# Shaping a minibinder for shikimate kinase

The target is shikimate kinase from Nitrospirota.

Target sequence: MKNIVLLGFMGTGKSAVGRRLATAFHYQFIDTDQVIEEKTHKRVAEIFSEQGEETFRRLESEAVFDLAERTGCVISTGGGIVLDSKNLDLLQKNGILVLLRCRPEVIFKRVQKRAGQRPLLQKADPLAEIKRLLAEREPFYRRADITLDTSDMNLDDVVQQIKRKVLEIEGRESTA

Starting minibinder, 67 residues: MFLEELKEEFEELSKELNGEDLEFLFFLTYYSYKREFGDTEKIKEILKMFADILREYYKKEGYSFFR

Predicted complex (target, then binder):
């Protein structure tokens, strides 16, 4: 039972999609950031502040190492997990990598709708930063077994499309 | 003054947003300012401010790390 590993930037709906997929496949749902937070008793931002971003990336790799040996899981990953190619190697060994992609403007619009007008937040230029962070991740995202642009899709459609594509991959492997 | 004004913006946002959106804005803002200013003491102060605001936010919401 290969894992289903959800990749994607923040704001792409990985957790909502992942929980629905786990129910549909009778799989266990796991969120890598939540695993780290439960183990450390700290939020991700607290880990960054107290121990540094590099320490968080090490904790992330440790979580991946432990999770990669499991089967029958839907694993929702943090947005930076792909930046270490060893994480992808481990997760892909026993899992199907599914990238949930959104256009940067759609991600920004969701954030902007809620943030309102804040002078210093606007000076940070969130759309430009979303674009830069996505560009940094793009070479790693190419390793996904399934890529789905969810920008204009509802949750039910996303879940059904991923289900179909996963079953197609499993069907090919069983008949090859 | 810059840090104090940024703190005020995020404190007001913490009254309006859910935790996921608040964290997303914090990290976008952190990465943007880190790119502009580099890995300086100012950026460490911004990150500590975020962590403190998030800690207080989740205390008020009764968040638990256990299930």
């Amino acid at each position: 039972m290969k894992n289903i590993v959800l990749l994607g930037f923040m704001g792409t709906g990985k957790s909502a999609v992942g929980r629905r997929l786990a129910t549909a496949f009778h799989y266990q749902f796991i969120d890598t950031d939540q695993v780290i937070e439960e183990k450390t008793h700290k939020r991700v931002a607290e880990i960054f502040s107290e121990q540094g971003e590099e320490t968080f990336r090490r904790l992330e790799s440790e979580a991946v190492f432990d999770l990669a040996e499991r089967t029958g899981c839907v694993i929702s990953t943090g947005g930076g997990i792909v930046l270490d190619s060893k994480n992808l190697d481990l997760l892909q060994k026993n899992g199907i990598l599914v990238l949930l992609r959104c256009r940067p403007e759609v991600i920004f619009k969701r954030v902007q709708k809620r943030a309102g007008q804040r002078p210093l937040l606007q000076k940070a230029d969130p759309l430009a930063e979303i674009k830069r962070l996505l560009a940094e991740r793009e070479p790693f995202y190419r390793r996904a077994d399934i890529t789905l642009d969810t920008s204009d899709m509802n949750l039910d459609d996303v879940v059904q499309q991923i289900k179909r594509k996963v079953l197609e991959i499993e069907g090919r492997e069983s008949t090859a | 003054m810059f840090l104090e004004e940024l703190k005020e913006e995020f404190e007001e946002l913490s009254k309006e947003l859910n935790g996921e959106d608040l964290e997303f804005l914090f990290f976008l803002t952190y990465y943007s300012y880190k790119r502009e200013f580099g890995d300086t003491e100012k950026i460490k102060e911004i990150l500590k401010m975020f962590a403190d605001i998030l800690r207080e936010y989740y205390k008020k919401e009764g968040y638990s790390f256990f299930r």

Every structure and outcome here comes from a predictive model, and none has been measured.

## Helices 1 and 2 around the target's Leu120

What does T29F, a larger side chain in the binder's helix 2, do? The swap is predicted to be neutral. Thr29 rests against the target's Leu121, and Phe29 also reaches Leu120 and Ala124. Some neighboring contacts fade, which may cancel the extra packing. The starting design remains the baseline, the best design so far and the parent of the next mutant.

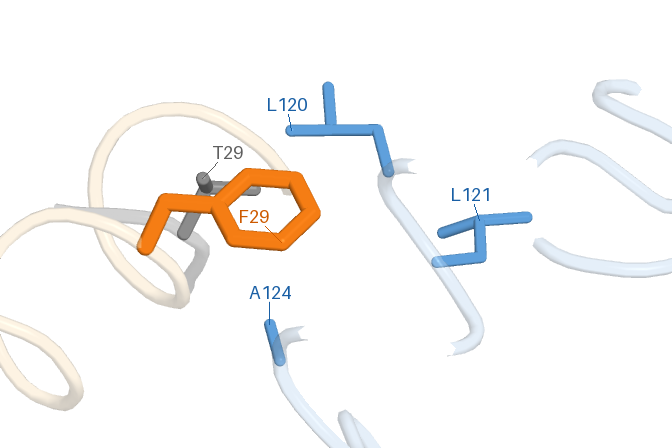
T29F beside the target's Leu120, Leu121 and Ala124, with the old side chain in gray, the new one in orange and target residues in blue. Throughout, dashed lines are the polar contacts of just the one model drawn; a bond that most other predictions lack is treated as absent in the text.

One turn along, how does Y33Q fare? Predicted affinity barely moves, and the swap is not kept. The binder's Tyr33 hydrogen bonds to the backbone of the target's Leu120 and touches Ala124, while Gln33 finds no lasting partner. Those tyrosine contacts appear dispensable.

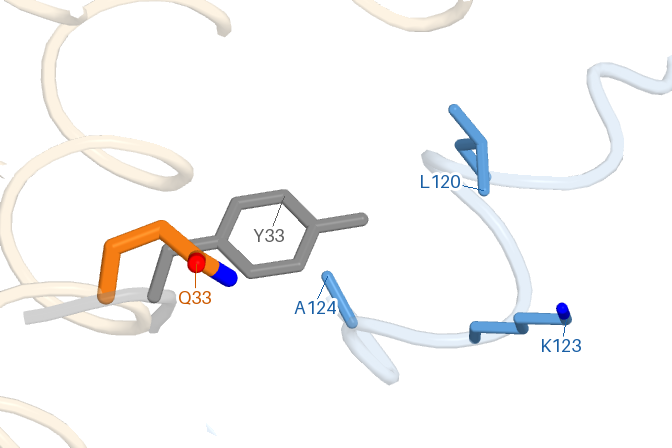
Y33Q near the target's Leu120, Lys123 and Ala124.

What about F2M with E5K, at the start of helix 1? This mutant ranks about level with the baseline, which stays. The binder's Met2 leans on the target's Leu120 as Phe2 does, and position 5 only grazes that leucine with either charge. Neither the ring nor the acid seems essential.

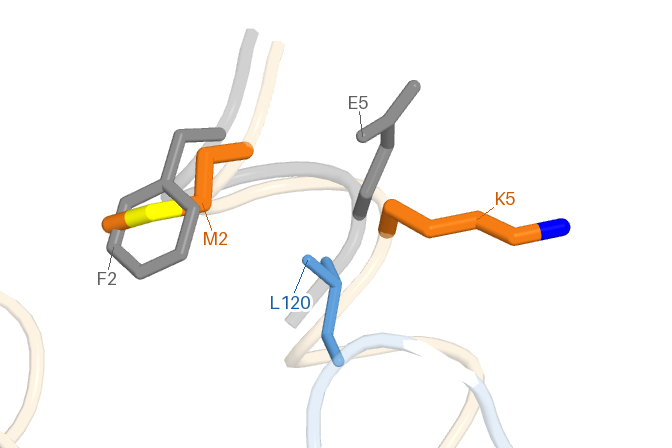
F2M and E5K next to the target's Leu120.

## The middle of helix 2 and the tail

How does F27I in helix 2 do alongside F66Y in the binder's C-terminal tail? The pair is predicted to boost binding and becomes the baseline. Phe27 lies against the target's Val44, Ala45 and Phe48, whereas the smaller Ile27 meets its Met10.

In the tail, Phe66 touches the target's His41, but Tyr66 lies along Arg43 and hydrogen bonds to Glu46. A ring with a hydroxyl plausibly suits this charged surface, though the gain cannot be assigned to either swap alone.

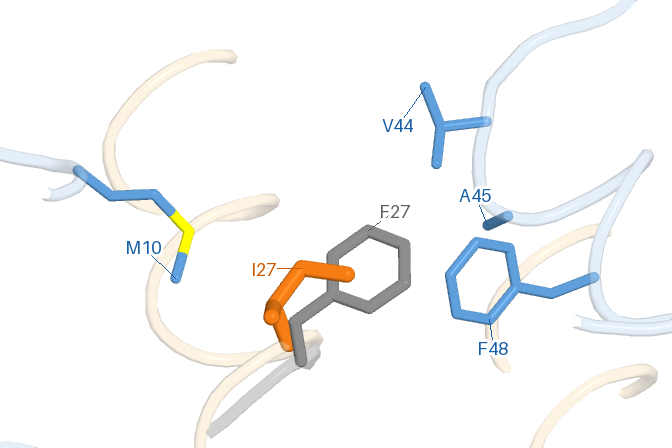
F27I among the target's Met10, Val44, Ala45 and Phe48.

What happens with Y31F in helix 2, L47N in helix 3 and F65W in the tail? Predicted affinity rises, and all three are carried forward. Phe31 gives up the tyrosine's hydrogen bonds to the target's Glu53 and Arg57, keeps its packing against Glu53, Glu129 and Leu133, and adds Phe48.

The binder's Asn47 retains the leucine's contact with the target's Ser49 but leaves Phe48. Trp65 covers the target's His41 and Lys42 as Phe65 does, while exchanging Arg43 for Glu37. Better aromatic packing may outweigh the lost hydrogen bonds, but the swaps are only tested as a group.

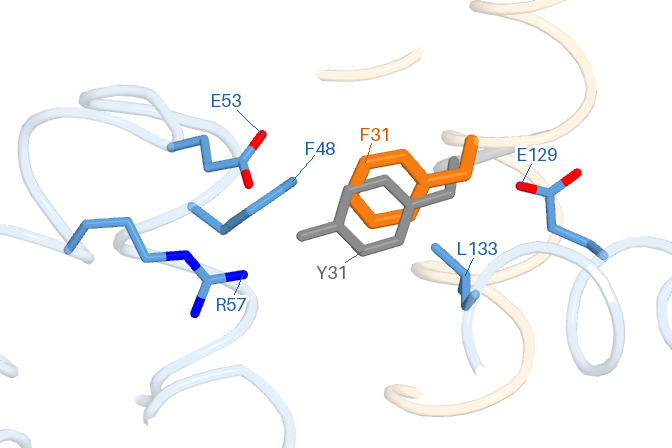
Y31F surrounded by the target's Phe48, Glu53, Arg57, Glu129 and Leu133.

And if W65F restores the old tail residue, together with F10M in helix 1 and S32K in helix 2? The mutant ranks far lower and is dropped. Binder position 10 shifts from the target's Leu121 to Leu120, and Lys32 touches the target's Ala124 and Glu129 without the serine's hydrogen bond to the Ala124 backbone. Phe65 trades the tryptophan's broad footprint for the target's Arg43, while its neighbor Tyr66 loses hydrogen bonds to Arg43 and Glu46. The rearranged tail is one possible cause, and the lysine another.

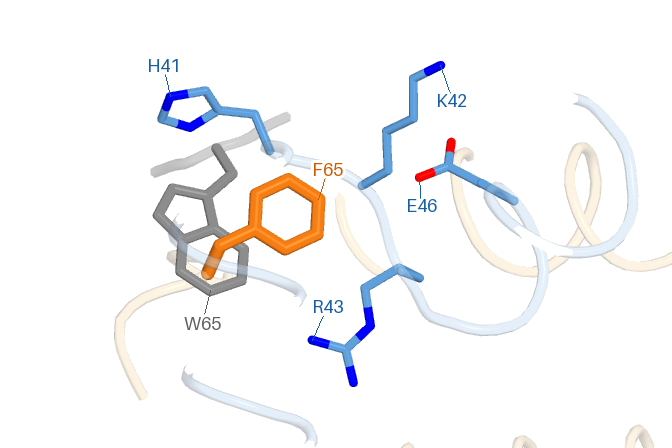
W65F by the target's His41, Lys42, Arg43 and Glu46, with the old binder laid onto the new pose.

What comes of one swap in each helix, F2I, L28N and Y58F? The combination is computed to be strongly unfavorable and is discarded. In the baseline, these positions touch the target's Leu120, its Pro126 and Ile130, and its Arg43, respectively. The mutant cannot be placed reliably on the target, so its contacts are unknown. Putting polar Asn28 into a hydrophobic patch is a reasonable but unproven suspect.

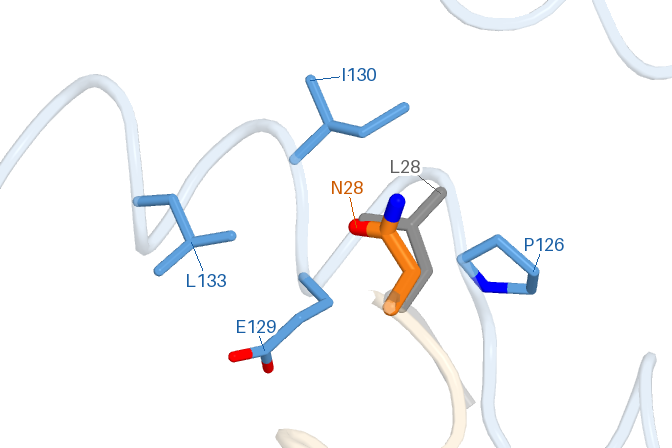
L28N with the target's Pro126, Glu129, Ile130 and Leu133.

How about Y30R and R35Q in helix 2, plus F50W in helix 3? Predicted affinity falls steeply, and the baseline stands. Before the swaps, the binder's Tyr30 rests on the target's Phe48, Arg35 forms a salt bridge with the target's Glu129, and Phe50 just brushes its Ser49. Again no trustworthy arrangement of the complex emerges. Losing the ring, losing the salt bridge or adding bulk could each contribute.

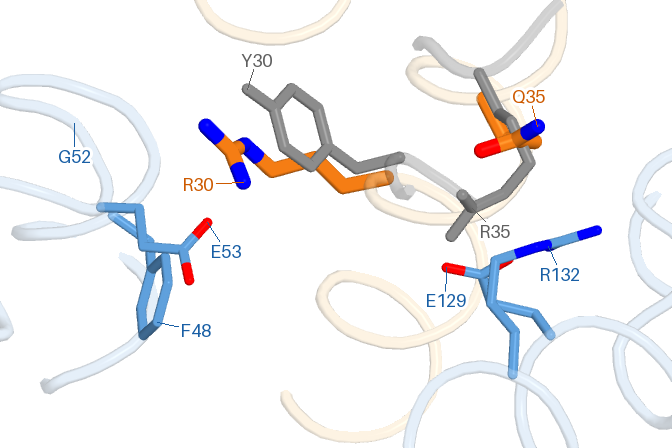
R35Q and Y30R with the target's Phe48, Gly52, Glu53, Glu129 and Arg132.

## Facing the target's Val111 and Arg114

Does D21E, one extra methylene early in helix 2, make a difference? It is predicted to diminish binding, so Asp21 stays. Both acids touch the target's Val111, but the longer one moves its salt bridge from Arg110 to Arg114. The binder's Glu16 then loses its own salt bridge to Arg114, although it gains a backbone hydrogen bond there. The shorter acid may work better because it leaves Arg114 to Glu16.

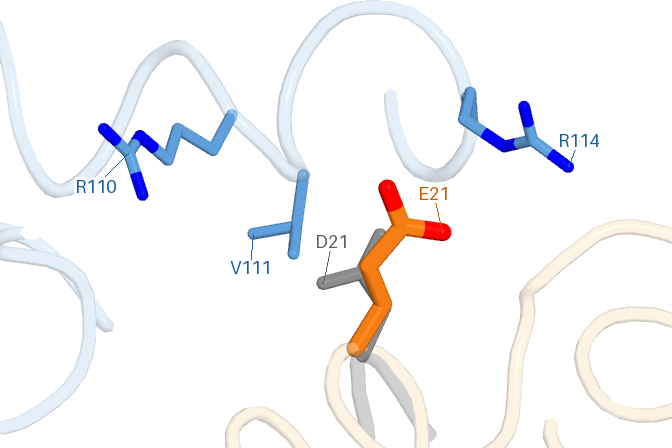
D21E beside the target's Arg110, Val111 and Arg114.

What do L25H in helix 2 and R55V in helix 3 do together? They are predicted to be highly deleterious, and neither is kept. His25 preserves the leucine's contact with the target's Val111 and adds a hydrogen bond to its backbone. Val55 still touches the target's Glu46 but cannot replace the arginine's salt bridges to Glu46 and Glu50. Either swap, or both, could be responsible.

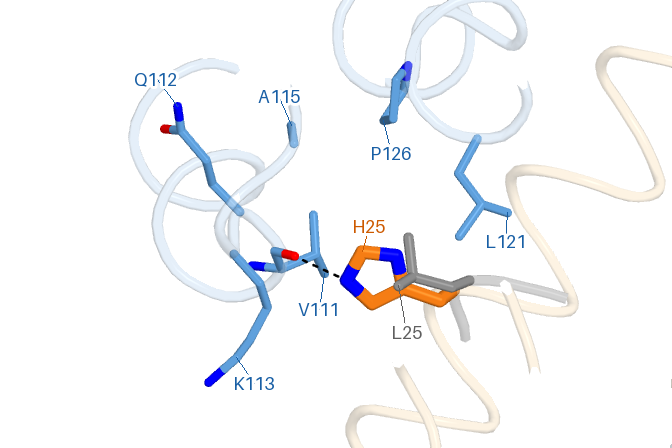
L25H near the target's Val111, Ala115, Leu121 and Pro126.

How does L25F behave on its own? This mutant ranks far below the baseline, which keeps Leu25. The ring holds on to the target's Val111 and adds Ala115. Nearby, however, the binder's Glu16 lets go of the target's Arg114, while Asp21 pairs with that arginine and leaves Val111. A rigid ring may fit poorly enough to disturb its neighbors, a reading that also fits the histidine mutant.

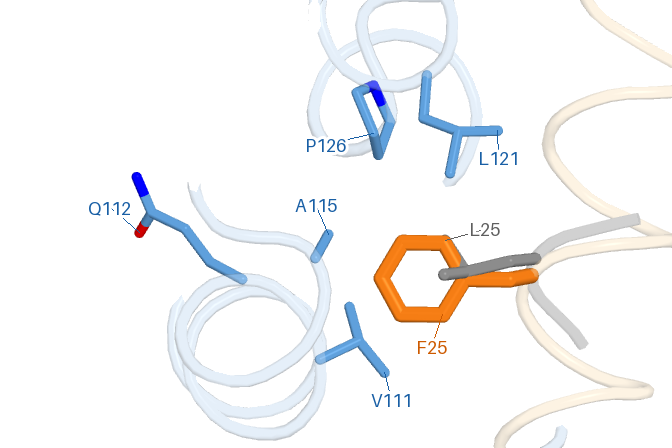
L25F with the target's Val111, Gln112, Ala115, Leu121 and Pro126.

What is the effect of E16I in helix 1, combined with S32K and W65Y? Predicted affinity drops sharply, and the mutant is set aside. Glu16 forms salt bridges with the target's Arg114 and Arg118, which Ile16 hardly reaches. Lys32 again lacks the hydrogen bond to the target's Ala124, while Tyr65 keeps the tryptophan's partners and adds the target's Arg43. Both mutants carrying S32K fare badly, but neither isolates it.

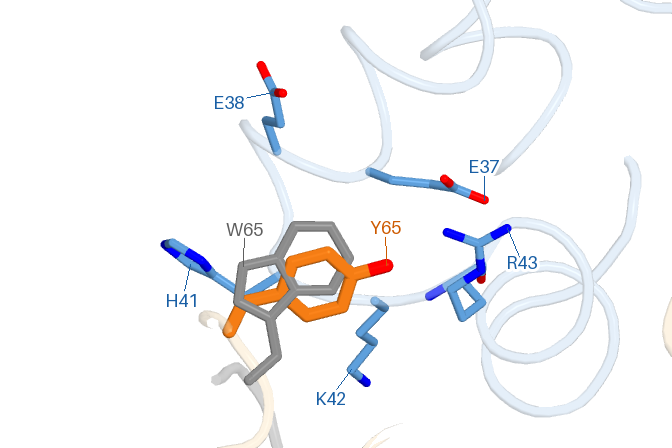
W65Y against the target's Glu37, Glu38, His41, Lys42 and Arg43.

What if position 16 changes alone, as E16M? The swap is computed to be unfavorable, and Glu16 remains. Methionine is long and flexible but uncharged, and it only skims the target's Arg114 and Arg118. The binder's Asp21 picks up a salt bridge to Arg114, apparently without making up the loss. This suggests that the negative charge at position 16 matters.

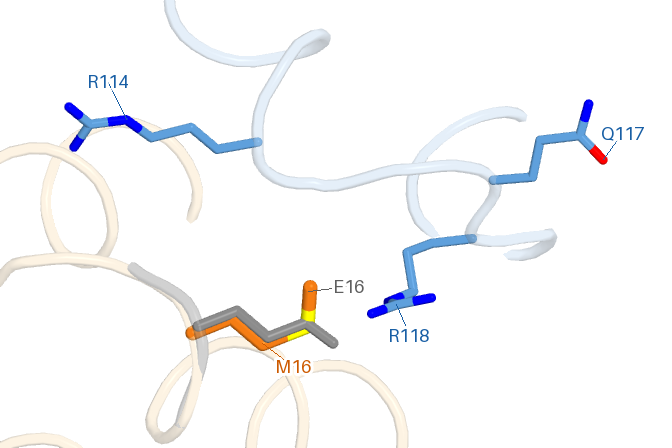
E16M near the target's Arg114, Gln117 and Arg118.

## Near the target's Glu46, Glu50 and Glu129

How does R55W play out in helix 3? It is predicted to diminish binding greatly and is rejected. Arg55 pairs with the target's Glu46 and Glu50, whereas Trp55 makes only glancing contact with Glu46. Farther away, the binder's Tyr30 and Phe31 come off the target's Phe48, and Trp65 off its Glu37. The arginine may therefore anchor this side of the interface, consistent with the earlier mutant containing R55V.

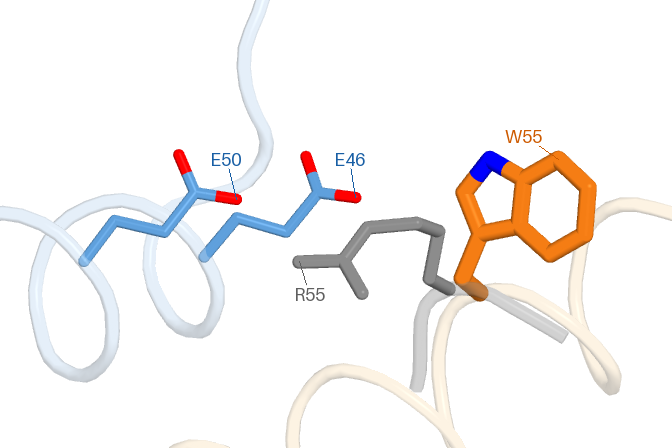
R55W opposite the target's Glu46 and Glu50.

Back in helix 2, what does S32I bring? This swap is predicted to be beneficial and joins the baseline. Ile32 sacrifices the serine's hydrogen bond to the target's Ala124 backbone but nestles against both Ala124 and Glu129. Along the helix, the binder's Glu20 gains a salt bridge to the target's Arg110, Leu25 reaches its Leu121 and Leu28 its Met10, while the binder's Tyr33 disengages.

Lysine loses the same hydrogen bond, so that loss alone is unlikely to explain the S32K mutants. A compact hydrophobic side chain may simply seat the helix better.

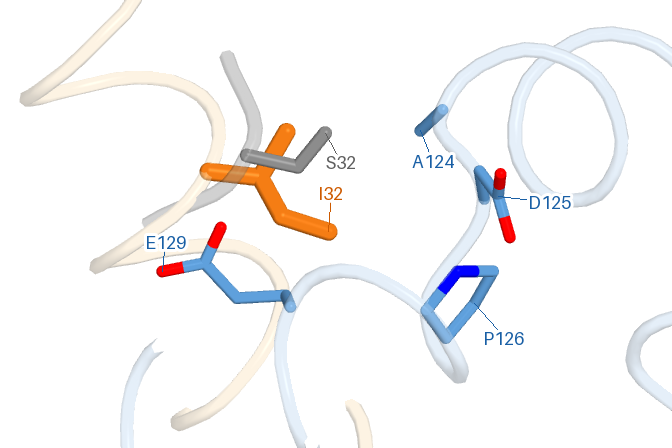
S32I beside the target's Ala124, Asp125, Pro126 and Glu129.

## Around the target's Arg43

What happens when Y63D puts an acid in the tail? Predicted affinity falls, so Tyr63 is retained. Its hydrogen bond to the target's Arg43 becomes a salt bridge with Asp63, and the binder's Trp65 also reaches that arginine. The binder's Leu25 does lose the target's Leu121, but the local contacts do not explain the decline.

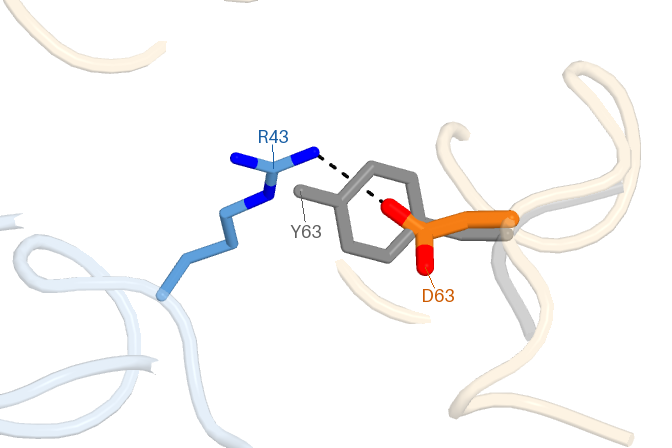
Y63D next to the target's Arg43.

What about two new arginines, G19R at the start of helix 2 and K60R in helix 3? The mutant ranks higher and becomes the baseline. Gly19 has no consistent contact, while Arg19 lies against the target's Arg43 despite their like charges. Position 60 makes no stable contact with either side chain. Arginines can stack, and replacing glycine can steady a helix, but the contacts settle neither the cause nor which swap helps.

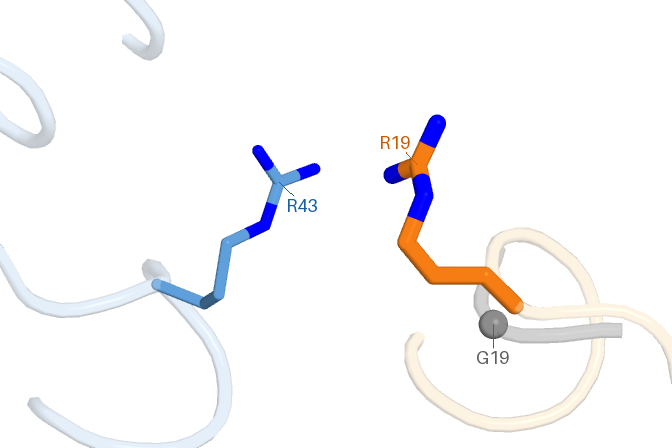
G19R alongside the target's Arg43.

## The whole interface

The best design carries G19R, F27I, Y31F, S32I, L47N, K60R, F65W and F66Y, and it ranks far above the start in the predictions.

Its sequence: MFLEELKEEFEELSKELNREDLEFLFILTYFIYKREFGDTEKIKEINKMFADILREYYKREGYSWYR

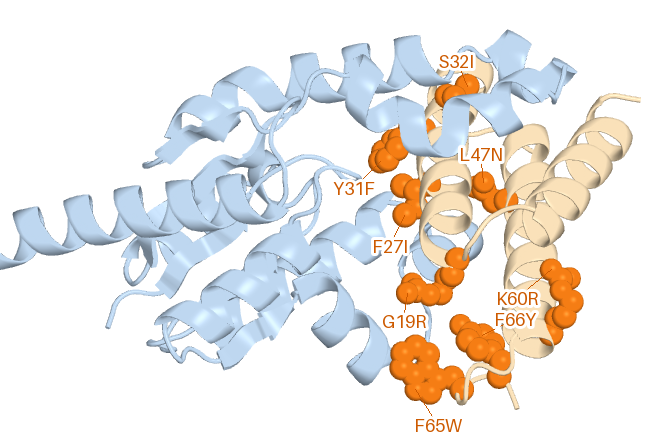
The final complex, with the target in pale blue, the binder in pale orange and side chains that differ from the start as orange spheres.

The predictions favor a hydrophobic face on helix 2. The binder's Phe24, Leu25, Ile27, Leu28, Phe31 and Ile32 cover a surface that includes the target's Met10, Phe48, Val111, Ala124, Ile130 and Leu133. Single swaps support leucine over phenylalanine at 25 and isoleucine over serine at 32. Evidence for 27, 28 and 31 comes from combined swaps, and for 24 from contacts alone.

Around that face, they favor complementary charges of suitable reach: Glu16 for the target's Arg114 and Arg118, the short Asp21 for its Arg110, and Arg55 for the patch at its Glu46 and Glu50. In the tail, the preferred residues are aromatics able to hydrogen bond, with Tyr63, Trp65 and Tyr66 near the target's stretch from Glu37 to Glu46, though the latter two are never tested alone. Binder positions 2, 5, 29 and 33 tolerate at least some change.

The predictions argue against removing the charge at 16 or 55, lengthening the acid at 21, or placing a ring at 25 or aspartate at 63. Less certainly, they disfavor asparagine at 28, lysine at 32 and replacing Tyr30 and Arg35. An added salt bridge or a larger side chain is not enough on this target, where the favored designs keep helix 2 closely packed and the charge pairs at 16 and 55 in place.